Side-chain requirements for a nanobody against a bacterial plasmid stabilization system protein

The site on this bacterial plasmid stabilization system protein poses a mixed chemical problem. A binder has to cover an exposed phenylalanine ring while accommodating the amides, charged side chains and loop backbone beside it. All structures and binding effects described here are computed, and none has been measured.

Target sequence: MELKWTRKALADLARLHEFPAPVSRQAAARAVQALAKAPTILLSNPRIGEQLFQFAPREVRRILVAQYEVRYEIRDSVIYVLRLWHTREDRA

Starting nanobody: QVQLVESGGGLVQAGDSLRVSCAGSGFTFRISTVGWFRQAPGKEREFVASINSGGRAYYADSVRGRFTISRDNAESMMYLQMNSLKPEDTAVYYCAANLRTKSYGGMWVYSQYWGQGTQVTVSS

Predicted structure:
């Protein structure tokens, strides 16, 4: 298993750092740092996240990390981090 | 024992409506994501619709506007209302659930569970 970040996921991470949801800026900064590291747990536990049926046949899943959602795909023994959102954000 | 049981399939004419149902048991229905897939002869199983625990629904482009998915958490039921049916909607329709099971190194795994399917046939 290998972990890769998509361009959109990296942009999401930067956005969450610059424009934190309505929480304290200090708490948001700590959460974003933890969020950058959290997907590494998927290397040992790739299917811990709930599968999103609407993306079938692609194996797209999500996990919750504190107040944030991480959407990822499992393909060819690679885990692609696709998107990140604060749970109060509108998402597809 | 997790069970998903479809019902309500049948033979209808193009343009008709049909409602298929899925009864879930052996798991906590209200917190699960449930959905419908279908498989026509000689084709791969394809996504039709899903509805998450919060009630948000998703549809394949081929059925959007014609099909409506719904759930009744009190009765552990999921429904698919199929309007304006076409011959290309002919398939076995499968109920699916995304369930958290098994500890896996101290963590849970989400797996898909399937019903046996119900046949829907749309004649011209």
């Amino acid at each position: 298993m290998e972990l890769k970040w998509t361009r959109k996921a990296l942009a999401d991470l930067a956005r969450l750092h610059e424009f934190p949801a309505p929480v304290s800026r200090q708490a948001a900064a700590r959460a974003v740092q933890a969020l950058a590291k959290a997907p590494t747990i998927l290397l040992s536990n790739p299917r811990i996240g709930e599968q999103l049926f609407q993306f079938a046949p692609r194996e797209v899943r999500r996990i919750l990390v504190a107040q944030y959602e991480v959407r990822y795909e499992i393909r060819d023994s690679v885990i692609y981090v696709l998107r990140l959102w604060h749970t109060r954000e509108d998402r597809a | 024992q997790v069970q998903l049981v479809e019902s309500g399939g049948g033979l209808v004419q193009a343009g008709d409506s049909l409602r298929v149902s899925c009864a879930g048991s052996g798991f906590t229905f209200r917190i699960s994501t449930v959905g419908w897939f279908r498989q026509a002869p000689g084709k791969e199983r394809e996504f039709v619709a899903s509805i998450n625990s919060g009630g948000r629904a998703y549809y394949a482009d081929s059925v959007r506007g014609r099909f409506t998915i719904s759930r009744d958490n009190a009765e552990s039921m999921m429904y698919l209302q199929m309007n304006s049916l076409k011959p290309e909607d002919t398939a076995v329709y499968y109920c699916a659930a995304n369930l958290r099971t098994k500890s896996y190194g101290g963590m849970w795994v989400y797996s898909q569970y399937w019903g046996q399917g119900t046949q829907v046939t749309v004649s011209s």

Residues are numbered sequentially along each chain, not by an antibody convention. In the starting model, the nanobody's framework and all three CDRs gather around target Phe53, while CDR3 also follows the target loop from Asn45 to Gln51. Each variant is compared with the template, meaning the best design so far.

1. S103Y scores below the template. Neither serine nor tyrosine at this CDR3 position holds a lasting contact with the target, but the contacts nearby shift. Binder Met107 moves from target Asn45 to Ile41 and Ile63, binder Asn98 packs against target Glu50 instead of Gln51, and binder Tyr110 loses its backbone hydrogen bond with target Arg47. The bulky ring may act indirectly by reshaping the loop.

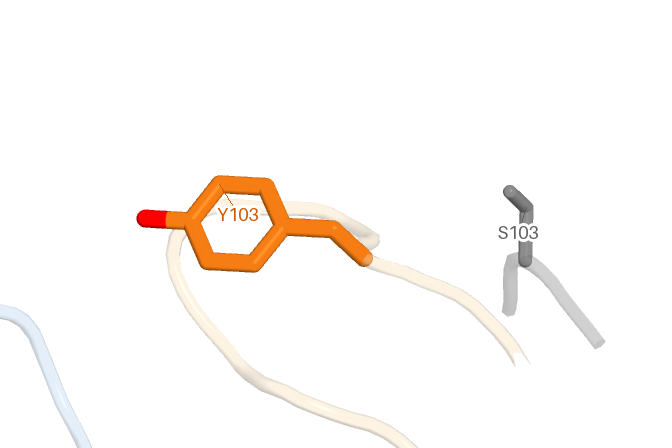
S103Y is shown with the old binder laid onto the new pose, the old side chain gray and the new one orange; target residues, blue in close-ups, are too distant to appear. These views use one predicted model apiece and draw its polar contacts as dashes; the text follows the consensus of the predictions, so the two can differ.

2. V34L is strongly disfavored by the calculation. Val34 in CDR1 only grazes target Phe53, yet with leucine the nanobody cannot be placed reliably. So slight a contact does not explain the result, which may reflect disturbed packing within the nanobody.

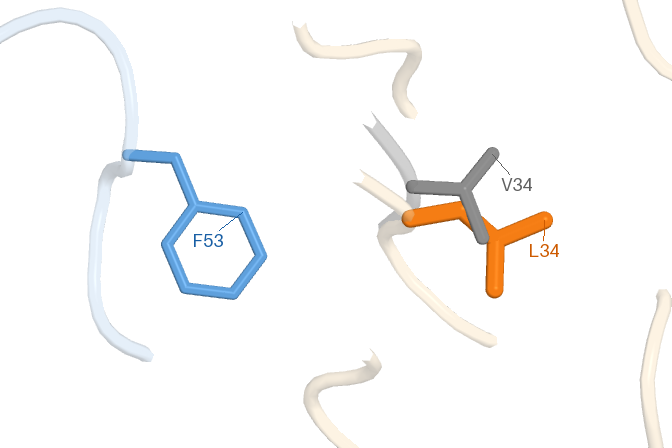
V34L is shown beside target Phe53.

3. With G105P, predicted binding is much weaker. Gly105 in CDR3 has no persistent target contact, and the proline variant yields no dependable complex. Proline restricts the backbone and may forbid a loop conformation that glycine allows.

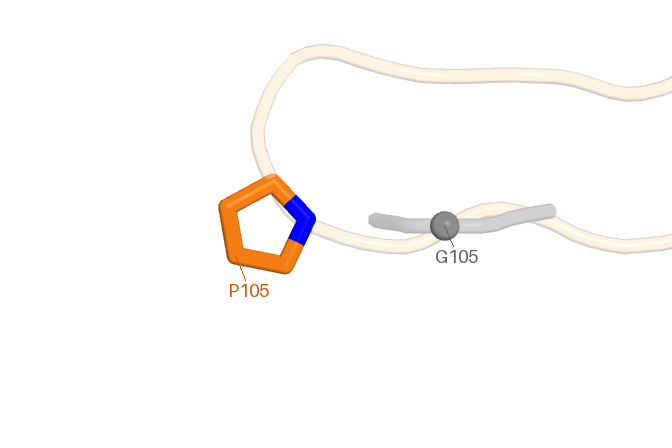
G105P is laid onto the template's pose, with no target residue near enough to draw.

4. N98A scores far below the template. Asn98 in CDR3 hydrogen-bonds to the backbone of target Gln51 and lies against Gln51 and Phe53. The methyl group of alanine cannot make that bond, which may be why no convincing bound arrangement emerges.

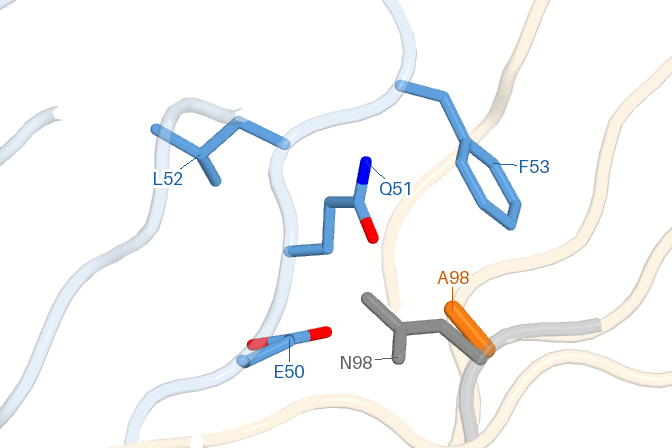
N98A is laid onto the template's pose near target Glu50, Gln51 and Phe53.

5. N98D also greatly reduces predicted binding, and the nanobody's placement becomes uncertain. Aspartate keeps the shape of asparagine but lacks its hydrogen-bond donor, and it would bring a negative charge near target Glu50. Matching size alone appears insufficient here.

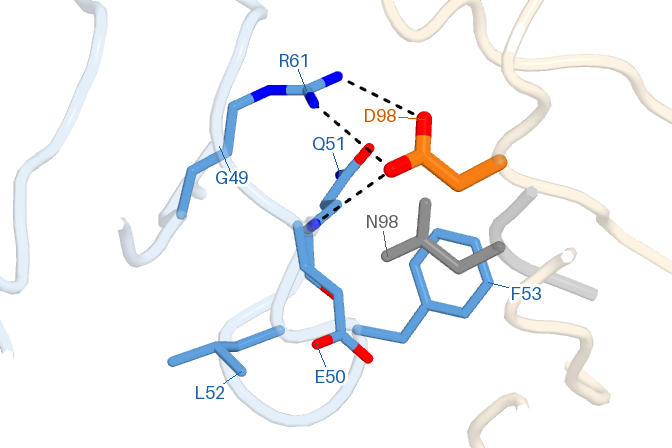
N98D is shown with target Gly49 through Phe53 and Arg61.

6. Q112T is favored by the calculation and becomes the template. Gln112 in CDR3 hydrogen-bonds to target Gln51 and rests against both Gln51 and Phe53. Threonine keeps the bond and the ring contact while giving up the packing against Gln51. No contact is added, so the benefit may come from a shorter, branched side chain that loses less freedom on binding.

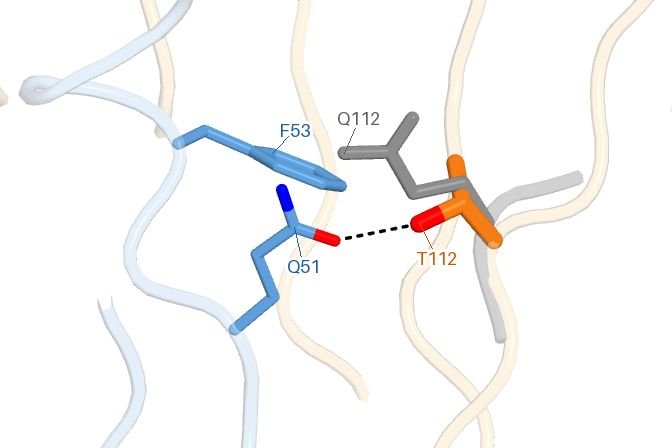
Q112T is shown with target Gln51 and Phe53.

7. Predicted binding is far weaker with R56V. Arg56 in CDR2 only brushes target Arg91, and valine makes no sustained target contact. Separating two positive charges might be expected to help, and the contacts do not account for the loss.

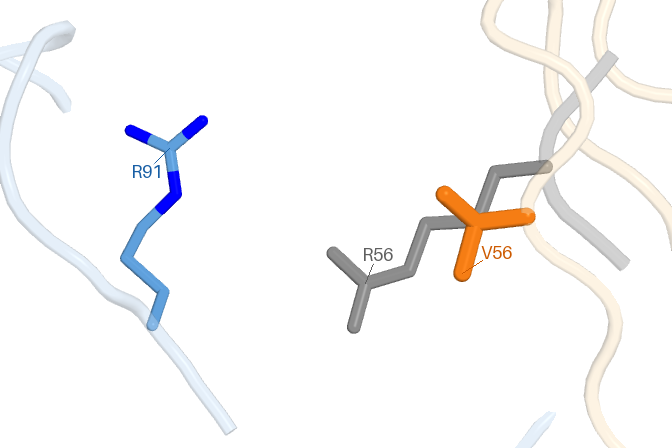
R56V is shown with target Arg91.

8. Y110W leaves predicted binding essentially unchanged, and the template keeps tyrosine. Both rings at this CDR3 position lie over target Gly49 and Glu50. With tryptophan, the backbone pairing moves from target Arg47 to Ile48, and the hydrogen bond to target Arg61 disappears. Binder Asn98 trades packing against target Gln51 for a hydrogen bond to Glu50, while binder Met107 reaches target Ile41 and Ile63. Either flat ring seems able to cover the backbone that glycine leaves exposed.

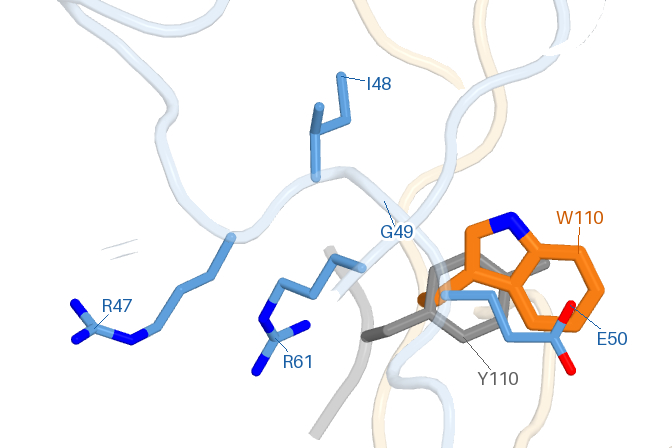
Y110W is shown with target Arg47 through Glu50 and Arg61.

9. The calculation strongly disfavors S50T. Ser50 in CDR2 touches target Phe53. Threonine keeps that contact and adds target Gln54, while binder Tyr110 gains target Ile48. These additions do not explain the decline, although the extra methyl group may crowd the space around the target's ring.

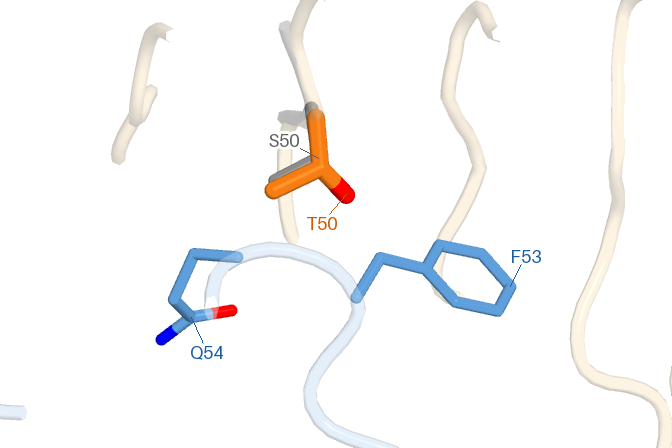
S50T is shown with target Phe53 and Gln54.

10. T33H reduces predicted binding. Thr33 in CDR1 hydrogen-bonds to target Glu50 and sits against Phe53, whereas histidine retains only the ring contact. Binder Tyr110 again picks up target Ile48, but this apparently does not make up for losing a hydroxyl well placed for the glutamate.

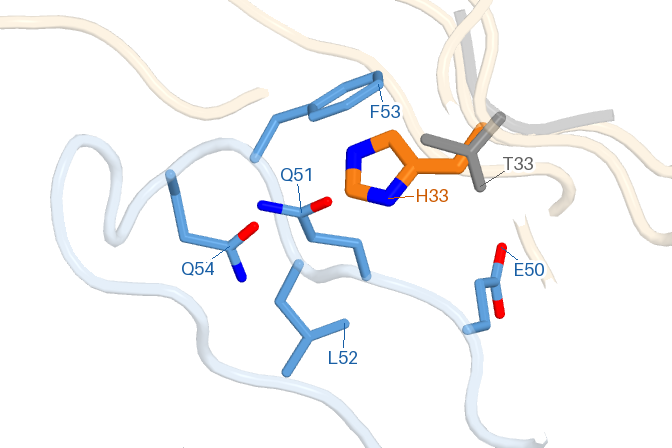
T33H is shown with target Glu50 through Gln54.

11. V109S improves predicted binding and is carried forward alongside Q112T. Serine at this CDR3 position lies against target Arg47, as valine does. The gains are next door: the backbone of binder Trp108 forms a hydrogen bond to target Asn45, and binder Tyr110 meets target Ile48. A smaller, polar residue plausibly lets this stretch settle closer to the target loop.

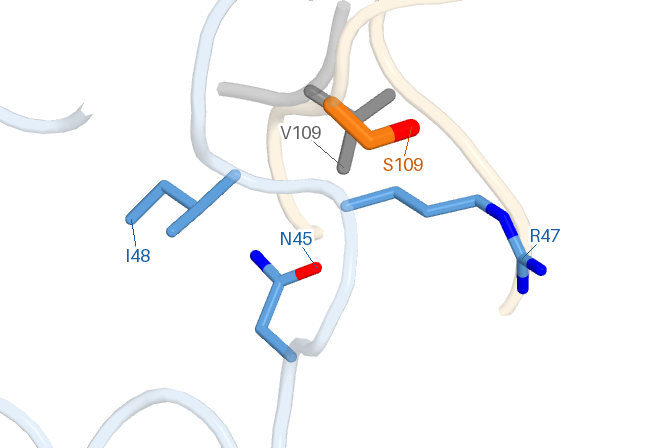
V109S is shown with target Asn45, Arg47 and Ile48.

12. N98T scores far below the new template. Threonine still touches target Phe53 and forms a hydrogen bond to Glu50, but it gives up both the bond and the packing with Gln51. Binder Tyr110 also loses its backbone bond to target Arg61. Together with the alanine and aspartate results, this suggests that the position needs a neutral amide able to reach the target backbone.

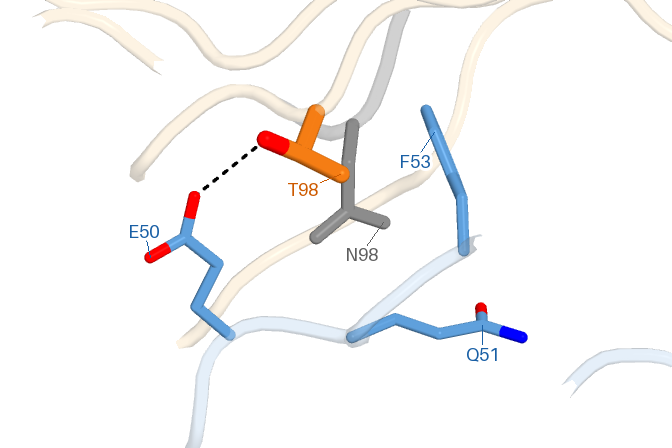
N98T is shown with target Glu50, Gln51 and Phe53.

13. Y110Q makes predicted binding much weaker. In the template, binder Tyr110 covers target Ile48, Gly49 and Glu50, and its backbone bonds to target Arg47 and Arg61. Glutamine gives no well-defined complex. Its backbone could in principle make the same bonds, so the ring probably helps hold the segment in place.

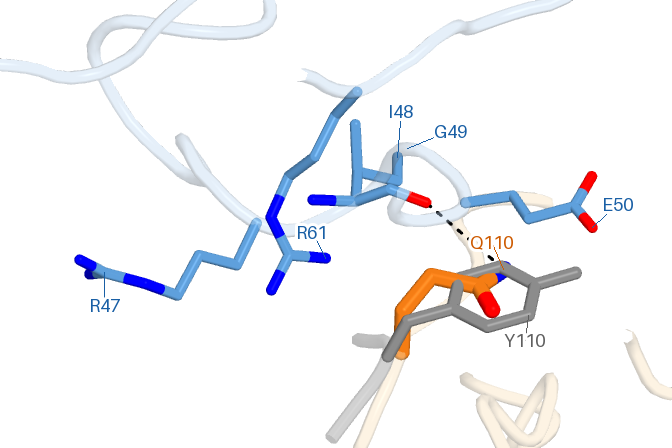
Y110Q is shown with target Arg47 through Glu50 and Arg61.

14. Y110E is likewise heavily disfavored by the calculation, which finds no trustworthy placement for the nanobody. The change removes the ring that covers the target loop, and its negative charge may also be repelled by target Glu50.

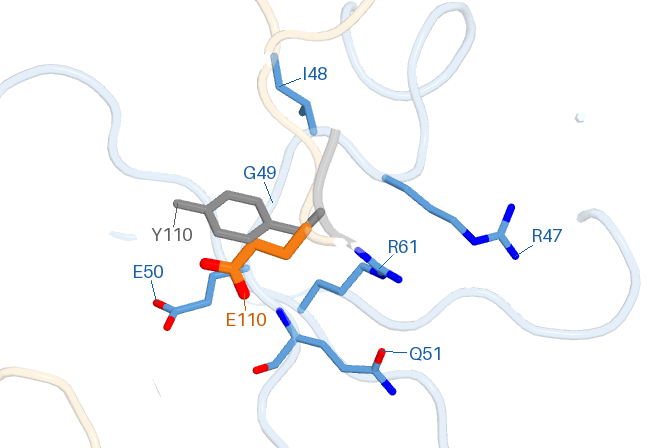
Y110E is laid onto the template's pose near target Arg47 through Gln51 and Arg61.

15. M107L scores about level with the template, which retains methionine. Both side chains at this CDR3 position rest against target Asn45, and no other contact changes. Two nonpolar residues of similar size appear to serve equally well.

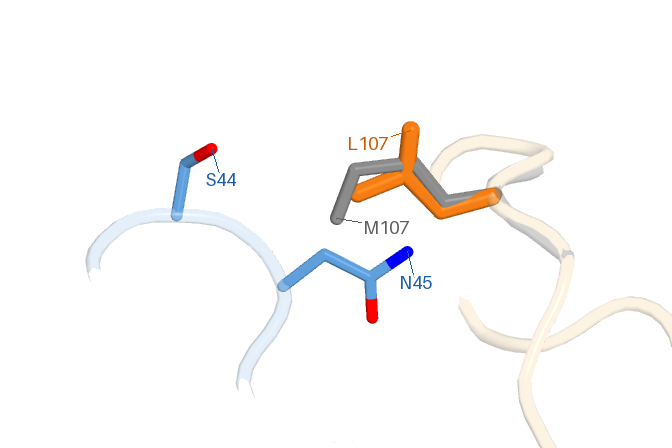
M107L is shown with target Ser44 and Asn45.

16. Predicted binding is sharply reduced by T112R. In the current template, binder Thr112 contacts only target Phe53, and arginine preserves that contact. Elsewhere, binder Arg56 comes close to the like-charged target Arg91. The long, charged replacement may shift the nanobody into this repulsion, consistent with the earlier preference for compact threonine over glutamine.

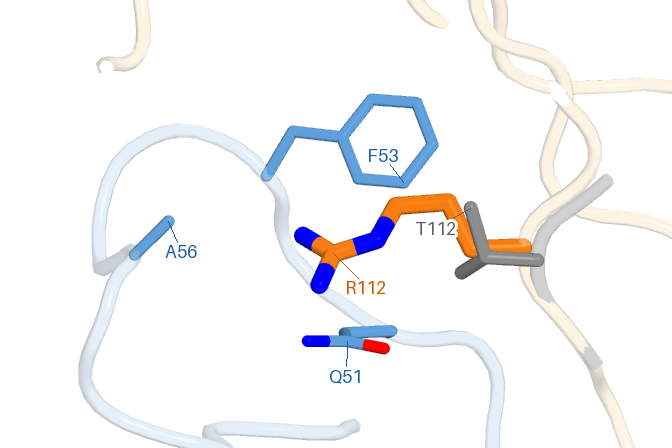
T112R is shown with target Gln51, Phe53 and Ala56.

17. Y110D scores far below the template. The packing of binder Tyr110 across target Ile48, Gly49 and Glu50 gives way to an unreliable model of the complex. Aspartate is short and acidic, but since neutral glutamine also fares badly, loss of the ring is the likelier common cause.

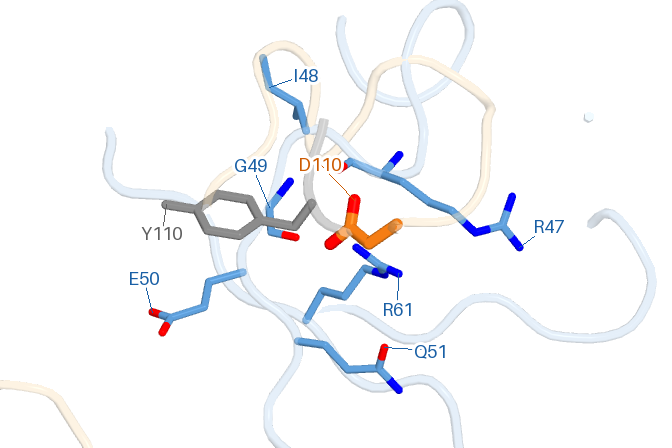
Y110D is laid onto the template's pose near target Arg47 through Gln51 and Arg61.

The best design overall is V109S+Q112T. Its predicted binding is much stronger than that of the starting nanobody, and its interface is modelled with moderate confidence.

Final nanobody: QVQLVESGGGLVQAGDSLRVSCAGSGFTFRISTVGWFRQAPGKEREFVASINSGGRAYYADSVRGRFTISRDNAESMMYLQMNSLKPEDTAVYYCAANLRTKSYGGMWSYSTYWGQGTQVTVSS

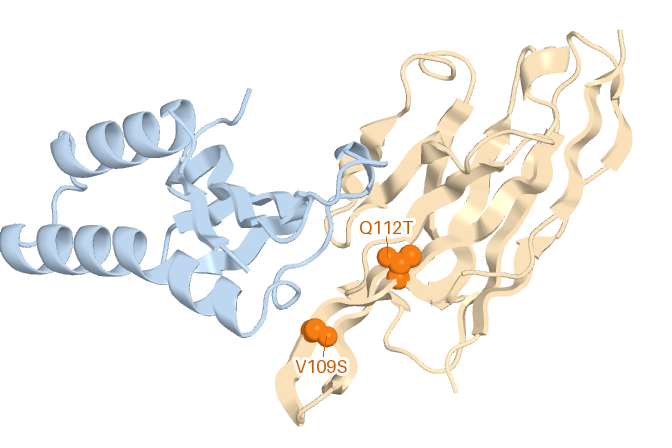
The final complex is shown with the target pale blue, the binder pale orange and the side chains changed by V109S+Q112T as orange spheres.

The predictions favor a binder that encloses target Phe53 closely and follows the backbone of the adjacent loop. Binder Phe37 and Phe47 provide aromatic surfaces around that ring, with Thr33, Ser50, Ala96, Asn98 and Thr112 completing the enclosure and Tyr58 meeting target Gln54. Of these, the roles of Phe37, Phe47, Tyr58 and Ala96 rest on modelled contacts alone. The preferred polar groups are a hydroxyl at binder position 33 for target Glu50 and an asparagine amide at 98 for the backbone of target Gln51. Compact side chains do best at binder positions 50, 109 and 112. Position 110 calls for an aromatic ring, either tyrosine or tryptophan, while 107 accepts methionine or leucine.

The predictions disfavor added bulk around target Phe53, replacement of binder Asn98, and acidic or amide side chains at binder position 110. They also argue for keeping binder Val34, Arg56, Ser103 and Gly105, where the changes tried are costly despite little or no direct contact with the target.